Notes on a computed minibinder for UPF0102 protein Sden_0272

The target was UPF0102 protein Sden_0272 from Shewanella denitrificans; the sequence below may be one domain of it.

Target sequence: MTTGQEAEQLARTYLEKQGLEYVAHNVRYPFGELDLVMRHQDFWVFVEVKFRTNTQFGGALQAIRPKQIQRIRKAANHYLQLNKINAPCRFDVLAIDGLQINWLQGCF

The site combined three kinds of surface. Greasy side chains came from Phe43 and Phe91 on strands, Leu80 on a helix and Phe108 in a loop. Charged groups came from Asp42, Arg73 and Arg90. The loop stretches Ile85 to Pro88 and Gly106 to Phe108 added backbone that a binder's side chains could hydrogen-bond.

The binder was a minibinder of 63 residues that met this site with two helices.

Starting design: LTPFEKRNADLLVRAYKRAARALRRGEPNGEERFRNVVSVIEERFRILERQGKGEEFLRLFKL

Predicted complex (target, then binder):
């Protein structure tokens, strides 16, 4: 059961090396959840971490379902309101499949 | 546009204006900051255009 936590820590470390600032992880609400909350320059960045996505066909973006997108957007909207954040945001996917990392920025 | 999309787009307009000003004044990292804001705007437009919302999004940048 540490595999998911290890994947999120790997994602956090990778993104920090790319210049993003860590804010929070595993933000959960009854209506949705956020894997990683990061910042970069003018943006709040909400990152969905996909581990062992089986990306042989279709890529990382196809691994995220429309219903999951809706849940993430609802959670992000709530997070921004609760924390009185008045800055733009974007939604990223970080797909981890073994040694391969595929980072899709602003992709939904 | 949904209310969330509209609010985020309005904030993007403000970020664009700030980044353009920073670039004009020669602030450190102004070019990278401006390119980043433009890149986010372009990707947002591509997504919204596929949904038939592209014209509505572009109107927000006309002030």
């Amino acid at each position: 059961m540490t595999t998911g936590q290890e994947a999120e820590q790997l994602a956090r470390t990778y993104l920090e090396k790319q210049g993003l600032e860590y804010v929070a992880h595993n933000v959960r609400y009854p209506f949705g959840e956020l894997d990683l909350v990061m910042r970069h320059q003018d943006f709040w960045v909400f990152v969905e971490v996909k581990f062992r996505t089986n990306t042989q066909f279709g890529g990382a973006l196809q691994a995220i379902r429309p219903k999951q997108i809706q849940r993430i957007r609802k959670a992000a909207n709530h997070y921004l309101q609760l924390n009185k954040i008045n800055a733009p945001c974007r939604f990223d996917v970080l797909a981890i499949d073994g040694l391969q990392i595929n980072w899709l920025q602003g992709c939904f | 546009l949904t209310p969330f999309e509209k609010r985020n787009a309005d904030l993007l307009v403000r970020a664009y204006k700030r980044a353009a000003r920073a670039l004009r004044r020669g602030e450190p990292n102004g070019e990278e900051r401006f390119r980043n804001v433009v890149s986010v705007i372009e990707e947002r437009f591509r997504i919204l255009e596929r949904q038939g919302k592209g014209e509505e999004f572009l109107r927000l940048f006309k002030l």

In the starting model, helix 1 placed Phe4, Leu11 and Leu12 on greasy parts of the target, while Glu5 paired with the target's Arg73. Helix 2 ran from Arg33, beside the target's Asp42, to Ile47, against Cys107 and Phe108. Every structure and every ranking here came from a structure prediction model; no assay measured binding. Each step made one mutation in the baseline, meaning the best design so far.

Step 1. The mutation V40R, in the middle of helix 2, ranked far worse than the baseline, so valine stayed. Val40 had rested on the target's Phe43. With arginine there, the model no longer settled on a reliable placement for the binder. A likely reason is that a long, charged side chain replaced a small greasy one against an aromatic ring.

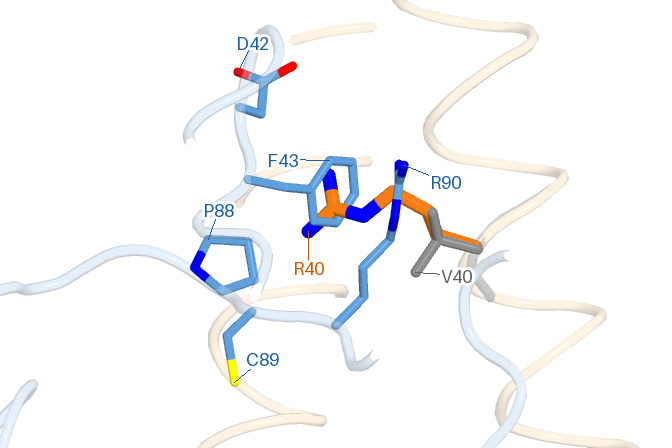
V40R laid onto the earlier pose near target residues Asp42, Phe43, Pro88, Cys89 and Arg90, with the old side chain gray, the new one orange and the target blue. In every panel, a dashed line is a polar contact in that particular model; some don't hold up in repeat predictions, and the text doesn't count them.

Step 2. The mutation R33Y, near the start of helix 2, gave a poorer predicted binder, and arginine was kept. Arg33 had packed against the target's Asp42 and formed a salt bridge with it. Tyr33 still hydrogen-bonded Asp42 and also touched Gln41, while the binder's Arg18 picked up a salt bridge to Asp42. Tyrosine is neutral, so the loss of the direct charge pairing at position 33 may explain the drop.

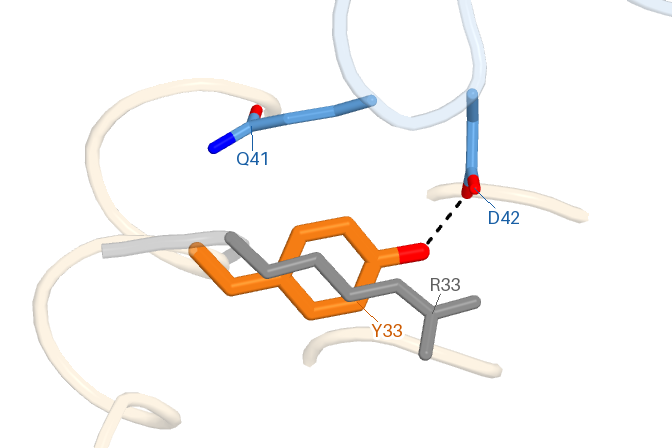
R33Y beside target residues Gln41 and Asp42.

Step 3. The mutation N36L, one helical turn after Arg33, ranked far worse, and the baseline was unchanged. Asn36 had packed on the target's Gln41 and hydrogen-bonded it. The leucine version had no dependable predicted pose. Leucine cannot hydrogen-bond through its side chain, which probably suited this polar neighbor badly.

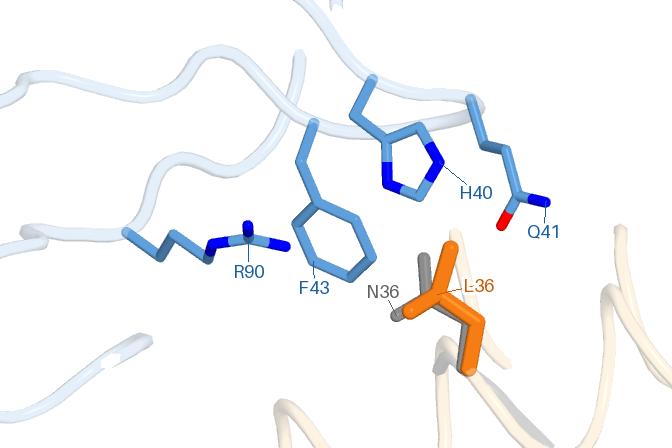
N36L laid onto the earlier pose, near target residues His40, Gln41, Phe43 and Arg90.

Step 4. The mutation R7Q, on helix 1, was a far poorer predicted binder, so Arg7 remained. Its side chain had hydrogen-bonded the backbone of the target's Ile85. With glutamine, the predicted complex became uncertain. Glutamine is polar but shorter and uncharged, and it may not have replaced that contact.

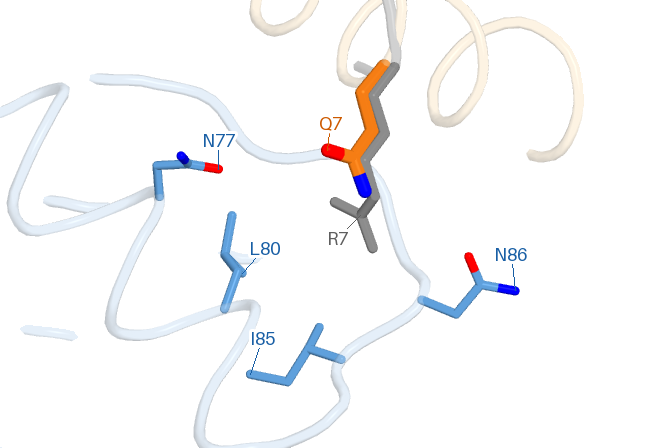
R7Q laid onto the earlier pose, near target residues Asn77, Leu80, Ile85 and Asn86.

Step 5. The mutation R14H, further along helix 1, ranked far worse than the baseline, which kept its arginine. Arg14 had only grazed the target's Asn86, yet the histidine version lost its well-defined pose. So slight a contact does not explain so large a fall, and the cause stayed open.

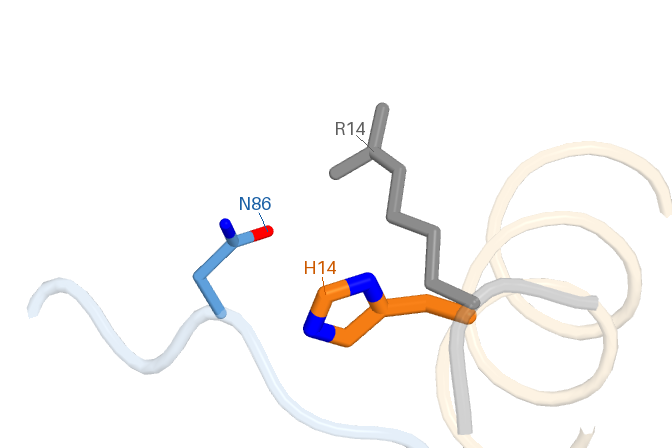
R14H laid onto the earlier pose, near the target's Asn86.

Step 6. The mutation A15R, next along helix 1, also ranked far worse, and alanine was retained. Ala15 had sat close to the target's Asp42 and Pro88 with little real contact. No trustworthy arrangement was predicted for the arginine version. Arginine's charge is opposite to that of Asp42, so its bulk in a place that had held a tiny side chain is the likelier problem.

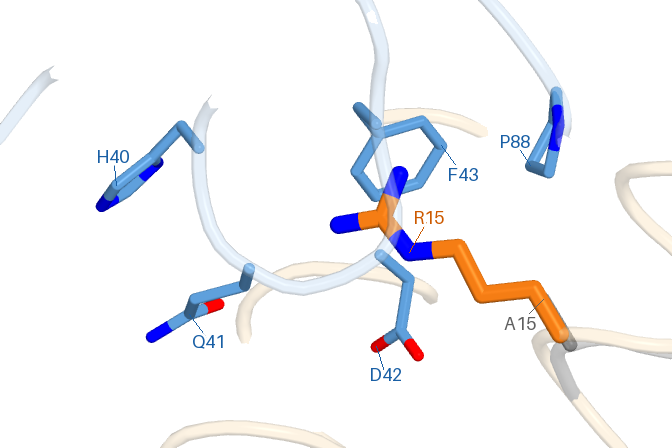
A15R laid onto the earlier pose, near target residues His40, Gln41, Asp42, Phe43 and Pro88.

Step 7. The mutation R44L, on the later part of helix 2, made a far poorer predicted binder, and Arg44 stayed in the baseline. Arg44 had lain near the target's Arg73, a pairing of like charges, but its side chain had also hydrogen-bonded the backbone of Phe108. Leucine removed both features, and the pose became unreliable. The lost hydrogen bond may have mattered more than any relief from repulsion.

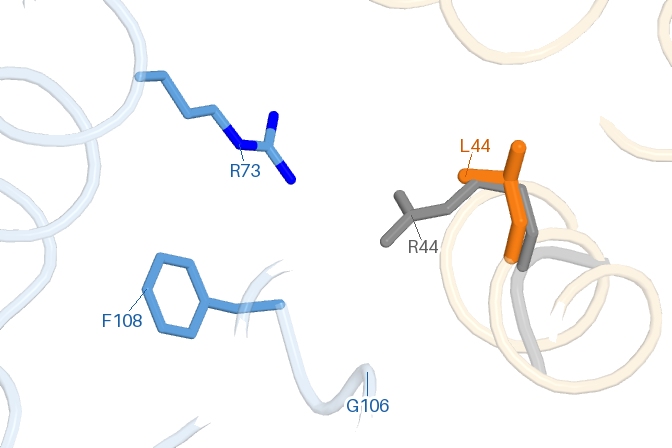
R44L laid onto the earlier pose, near target residues Arg73, Gly106 and Phe108.

Step 8. The mutation V40I, at the position tried in step 1, ranked level with the baseline, and valine was kept. Ile40 still packed on the target's Phe43 and reached Arg90 as well. Elsewhere, the binder's Ala15 came to rest on Asp42, and Arg18 formed a salt bridge with it. These extra contacts brought no clear predicted gain. Isoleucine is only slightly larger than valine and equally greasy, which fits the even result.

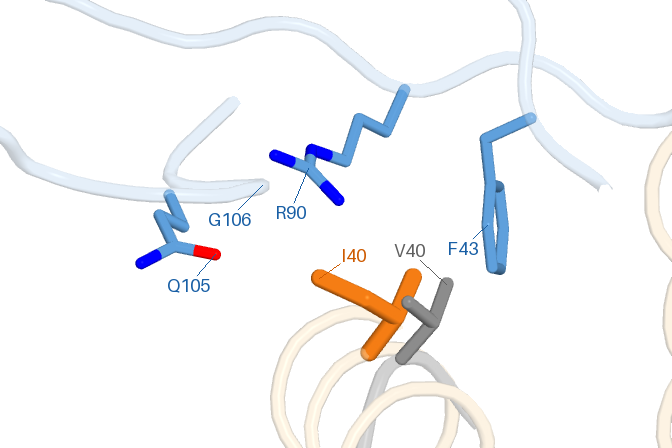
V40I near target residues Phe43, Arg90, Gln105 and Gly106.

Step 9. The mutation R33K, back at the start of helix 2, ranked worse than the baseline, so arginine remained. Lysine kept the positive charge, but the salt bridge and packing with the target's Asp42 were gone, leaving only a light brush with Gln41. Charge alone was apparently not enough here; arginine's larger head group may have been better suited to holding Asp42.

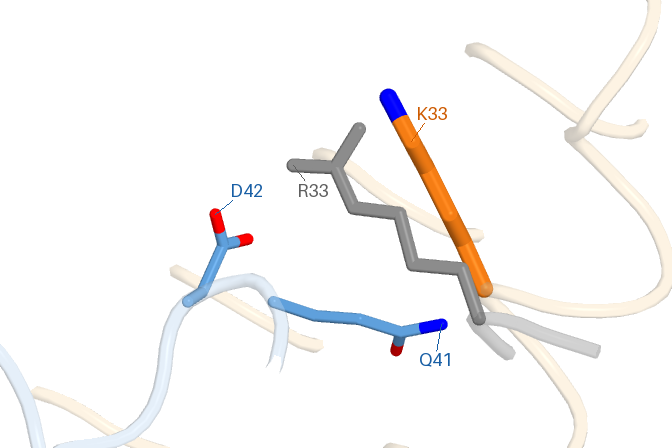
R33K beside target residues Gln41 and Asp42.

Step 10. The mutation N8S, on helix 1, was a far poorer predicted binder, and the baseline kept Asn8. That side chain had hydrogen-bonded the backbone of the target's Cys89. The serine version gave no pose that could be relied on. Serine is polar too, but it is smaller and lacks the amide group, so it may not have been able to make the same contact.

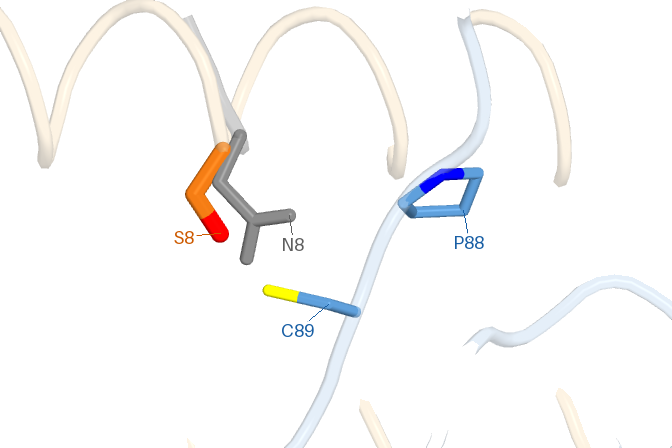
N8S laid onto the earlier pose, near target residues Pro88 and Cys89.

Step 11. The mutation L11F, also on helix 1, ranked worse, and leucine stayed. Both side chains packed on the target's Asn86, Ala87 and Pro88, so the listed contacts do not account for the difference. The bulkier aromatic ring may simply have fitted less comfortably.

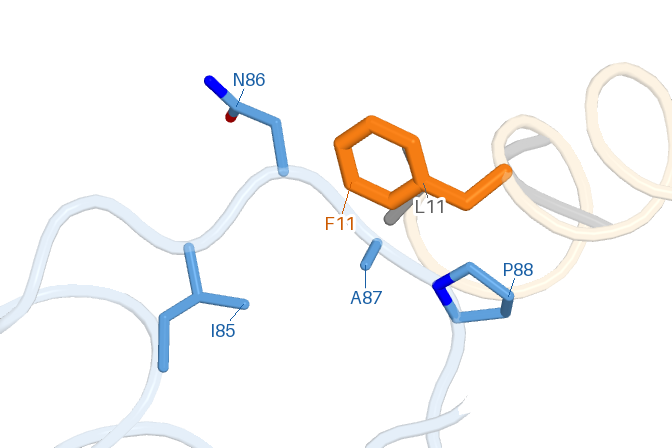
L11F near target residues Ile85, Asn86, Ala87 and Pro88.

Step 12. The mutation N36H, on helix 2 at the position tried in step 3, ranked far better and became the new baseline. Asn36 had met only the target's Gln41. His36 kept a hydrogen bond to Gln41, added one to Arg90, and packed on His40, Gln41 and Phe43. The binder's Arg18 also gained a salt bridge with Asp42, and Val40 now touched Arg90. Histidine is both aromatic and polar, which probably suited a spot bordered by rings and hydrogen-bonding groups.

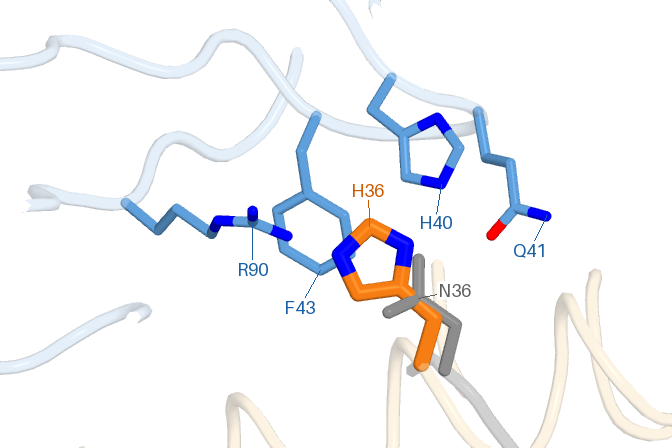
N36H near target residues His40, Gln41, Phe43 and Arg90.

Step 13. The mutation N8D, made in the baseline that now carried His36, ranked far worse, and Asn8 was kept. As in step 10, the side chain at risk was the one bonded to the backbone of the target's Cys89, and again the predicted placement was not dependable. Aspartate is close to asparagine in size but is charged and has no amide group, so the amide itself appears to have been important.

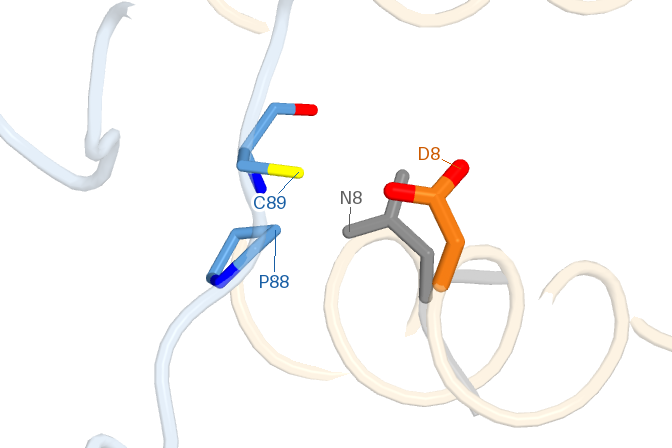
N8D laid onto the earlier pose, near target residues Pro88 and Cys89.

Step 14. The mutation I47E, toward the end of the helix 2 contact surface, gave a far poorer predicted binder, and isoleucine remained. Ile47 had packed on the target's Cys107 and Phe108. With glutamate, the model lost confidence in how the two proteins met. A negative charge was probably a poor substitute for a greasy side chain against Phe108.

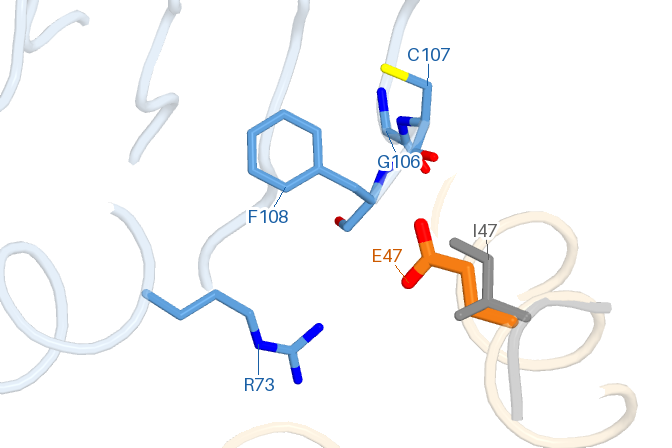
I47E laid onto the earlier pose, near target residues Arg73, Gly106, Cys107 and Phe108.

Step 15. The mutation R7L, on helix 1, ranked about the same as the baseline, which kept Arg7. In this baseline Arg7 had hydrogen-bonded the target's Asn86; Leu7 held no lasting contact with the target. That bond may therefore have added little to predicted binding. The large fall with glutamine in step 4 came before His36 was present, so the two results are not directly comparable.

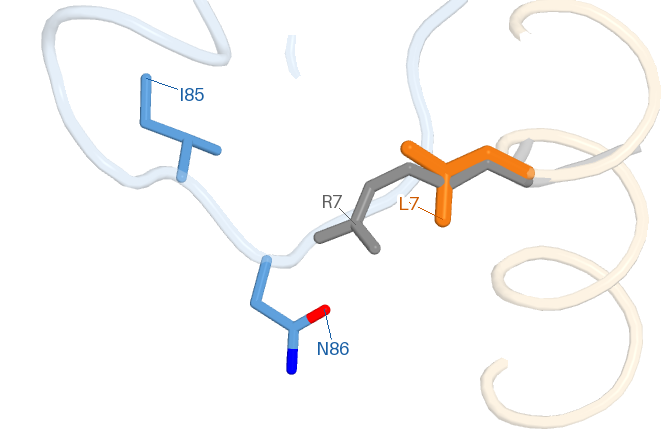
R7L near target residues Ile85 and Asn86.

Step 16. The mutation R33I, on helix 2, ranked far worse, and Arg33 stayed. The salt bridge and packing with the target's Asp42 were again what stood to be lost, and the isoleucine version had no well-supported pose. Isoleucine offers neither charge nor hydrogen bonding to an acidic partner, in keeping with the weaker results for tyrosine and lysine.

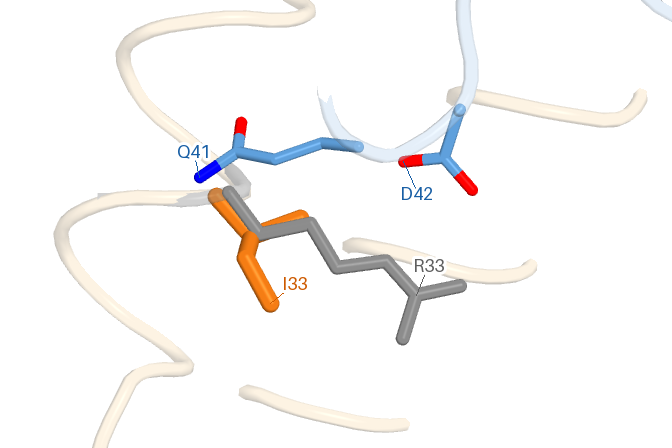
R33I laid onto the earlier pose, near target residues Gln41 and Asp42.

Step 17. The mutation R14F, on helix 1, was a far poorer predicted binder, so the baseline still carried Arg14. As in step 5, arginine had barely met the target's Asn86, and its replacement left the complex without a clear predicted pose. The contacts again offer no explanation.

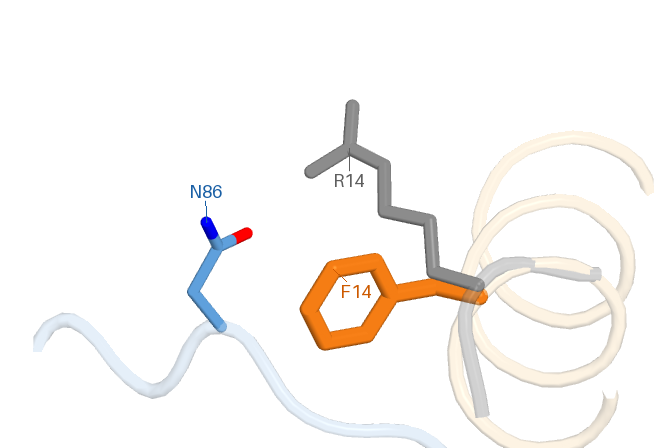
R14F laid onto the earlier pose, near the target's Asn86.

Step 18. The mutation E43N, on helix 2, ranked better and was carried forward, joining His36 in the baseline. Glu43 had only skimmed the target's Gln105, Gly106 and Cys107. The side chain of Asn43 hydrogen-bonded the backbone of Gln105 and packed on Gly106. The salt bridge between the binder's Arg18 and Asp42 disappeared, yet the ranking still rose. A neutral, compact polar side chain probably suited this stretch of backbone better than a charged one.

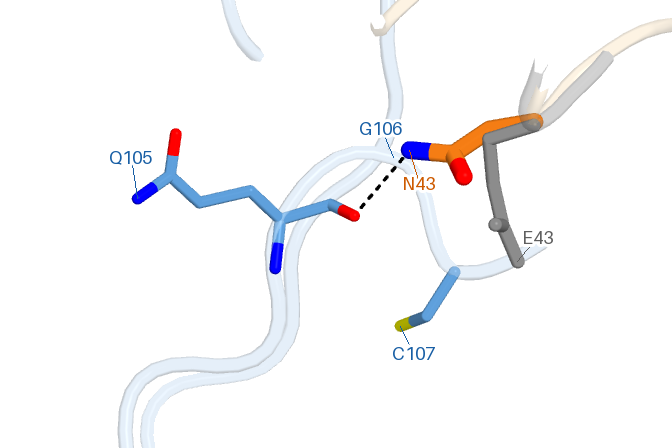
E43N near target residues Gln105, Gly106 and Cys107.

Step 19. The mutation I47Q, on helix 2, ranked far worse, and Ile47 was retained. Gln47 still packed on the target's Phe108 and hydrogen-bonded the backbone of Gly106, but contact with Cys107 was lost. Arg33 gained packing on Gln41, and Arg44 a bond to the backbone of Cys89. Against that, helix 1 lost Phe4's packing on Cys89, Glu5's salt bridge with Arg73 and Asn8's bond to the Cys89 backbone. As with glutamate, a polar side chain had replaced a greasy one, which may be why predicted binding suffered.

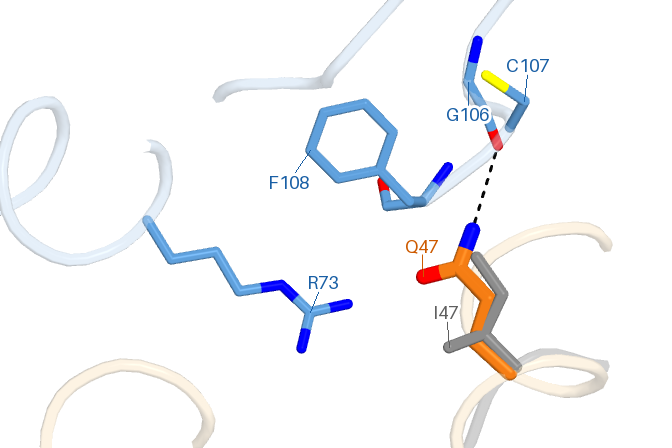
I47Q near target residues Arg73, Gly106, Cys107 and Phe108.

The best design overall was the starting sequence with N36H and E43N. It ranked far better than the start, and its predicted interface was confident.

Final design: LTPFEKRNADLLVRAYKRAARALRRGEPNGEERFRHVVSVIENRFRILERQGKGEEFLRLFKL

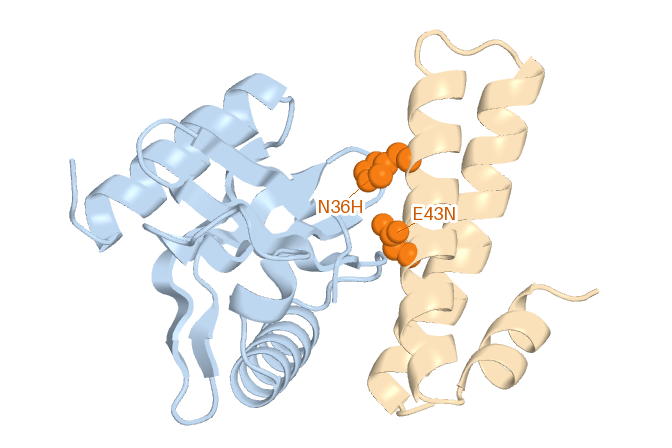
The whole final complex, with the target pale blue, the binder pale orange and the side chains that differ from the start shown as orange spheres.

What this target wants from a binder, as far as the predictions go, is a greasy core framed by specific polar contacts. On helix 2, they favored histidine at position 36, where it met His40, Gln41, Phe43 and Arg90, and disfavored leucine. They favored arginine at 33 opposite Asp42; tyrosine, lysine and isoleucine all ranked lower. Position 40 called for a compact greasy side chain against Phe43, either valine or isoleucine, but not arginine. Position 47 favored isoleucine near Phe108 over glutamate or glutamine. Asparagine at 43 suited the backbone near Gln105, and arginine at 44 ranked well above leucine.

On helix 1, asparagine at 8 was favored for the Cys89 backbone, with serine and aspartate both far worse. Leucine at 11 was preferred to phenylalanine, and alanine at 15 to arginine. Arginine at 14 was best kept, though the contacts do not show why. Position 7 remained unsettled: glutamine ranked far worse in the first baseline, while leucine made no clear difference in a later one. Phe4, Glu5, Leu12 and Val37 also touched the target but were never varied, so their importance is untested.

The predictions advise against putting charge or polarity into the greasy contacts at 40 and 47, adding bulk at 11 or 15, and giving up the polar partners at 8, 33 and 44. They also suggest that extra contacts alone are a poor guide, since V40I gained several without ranking higher.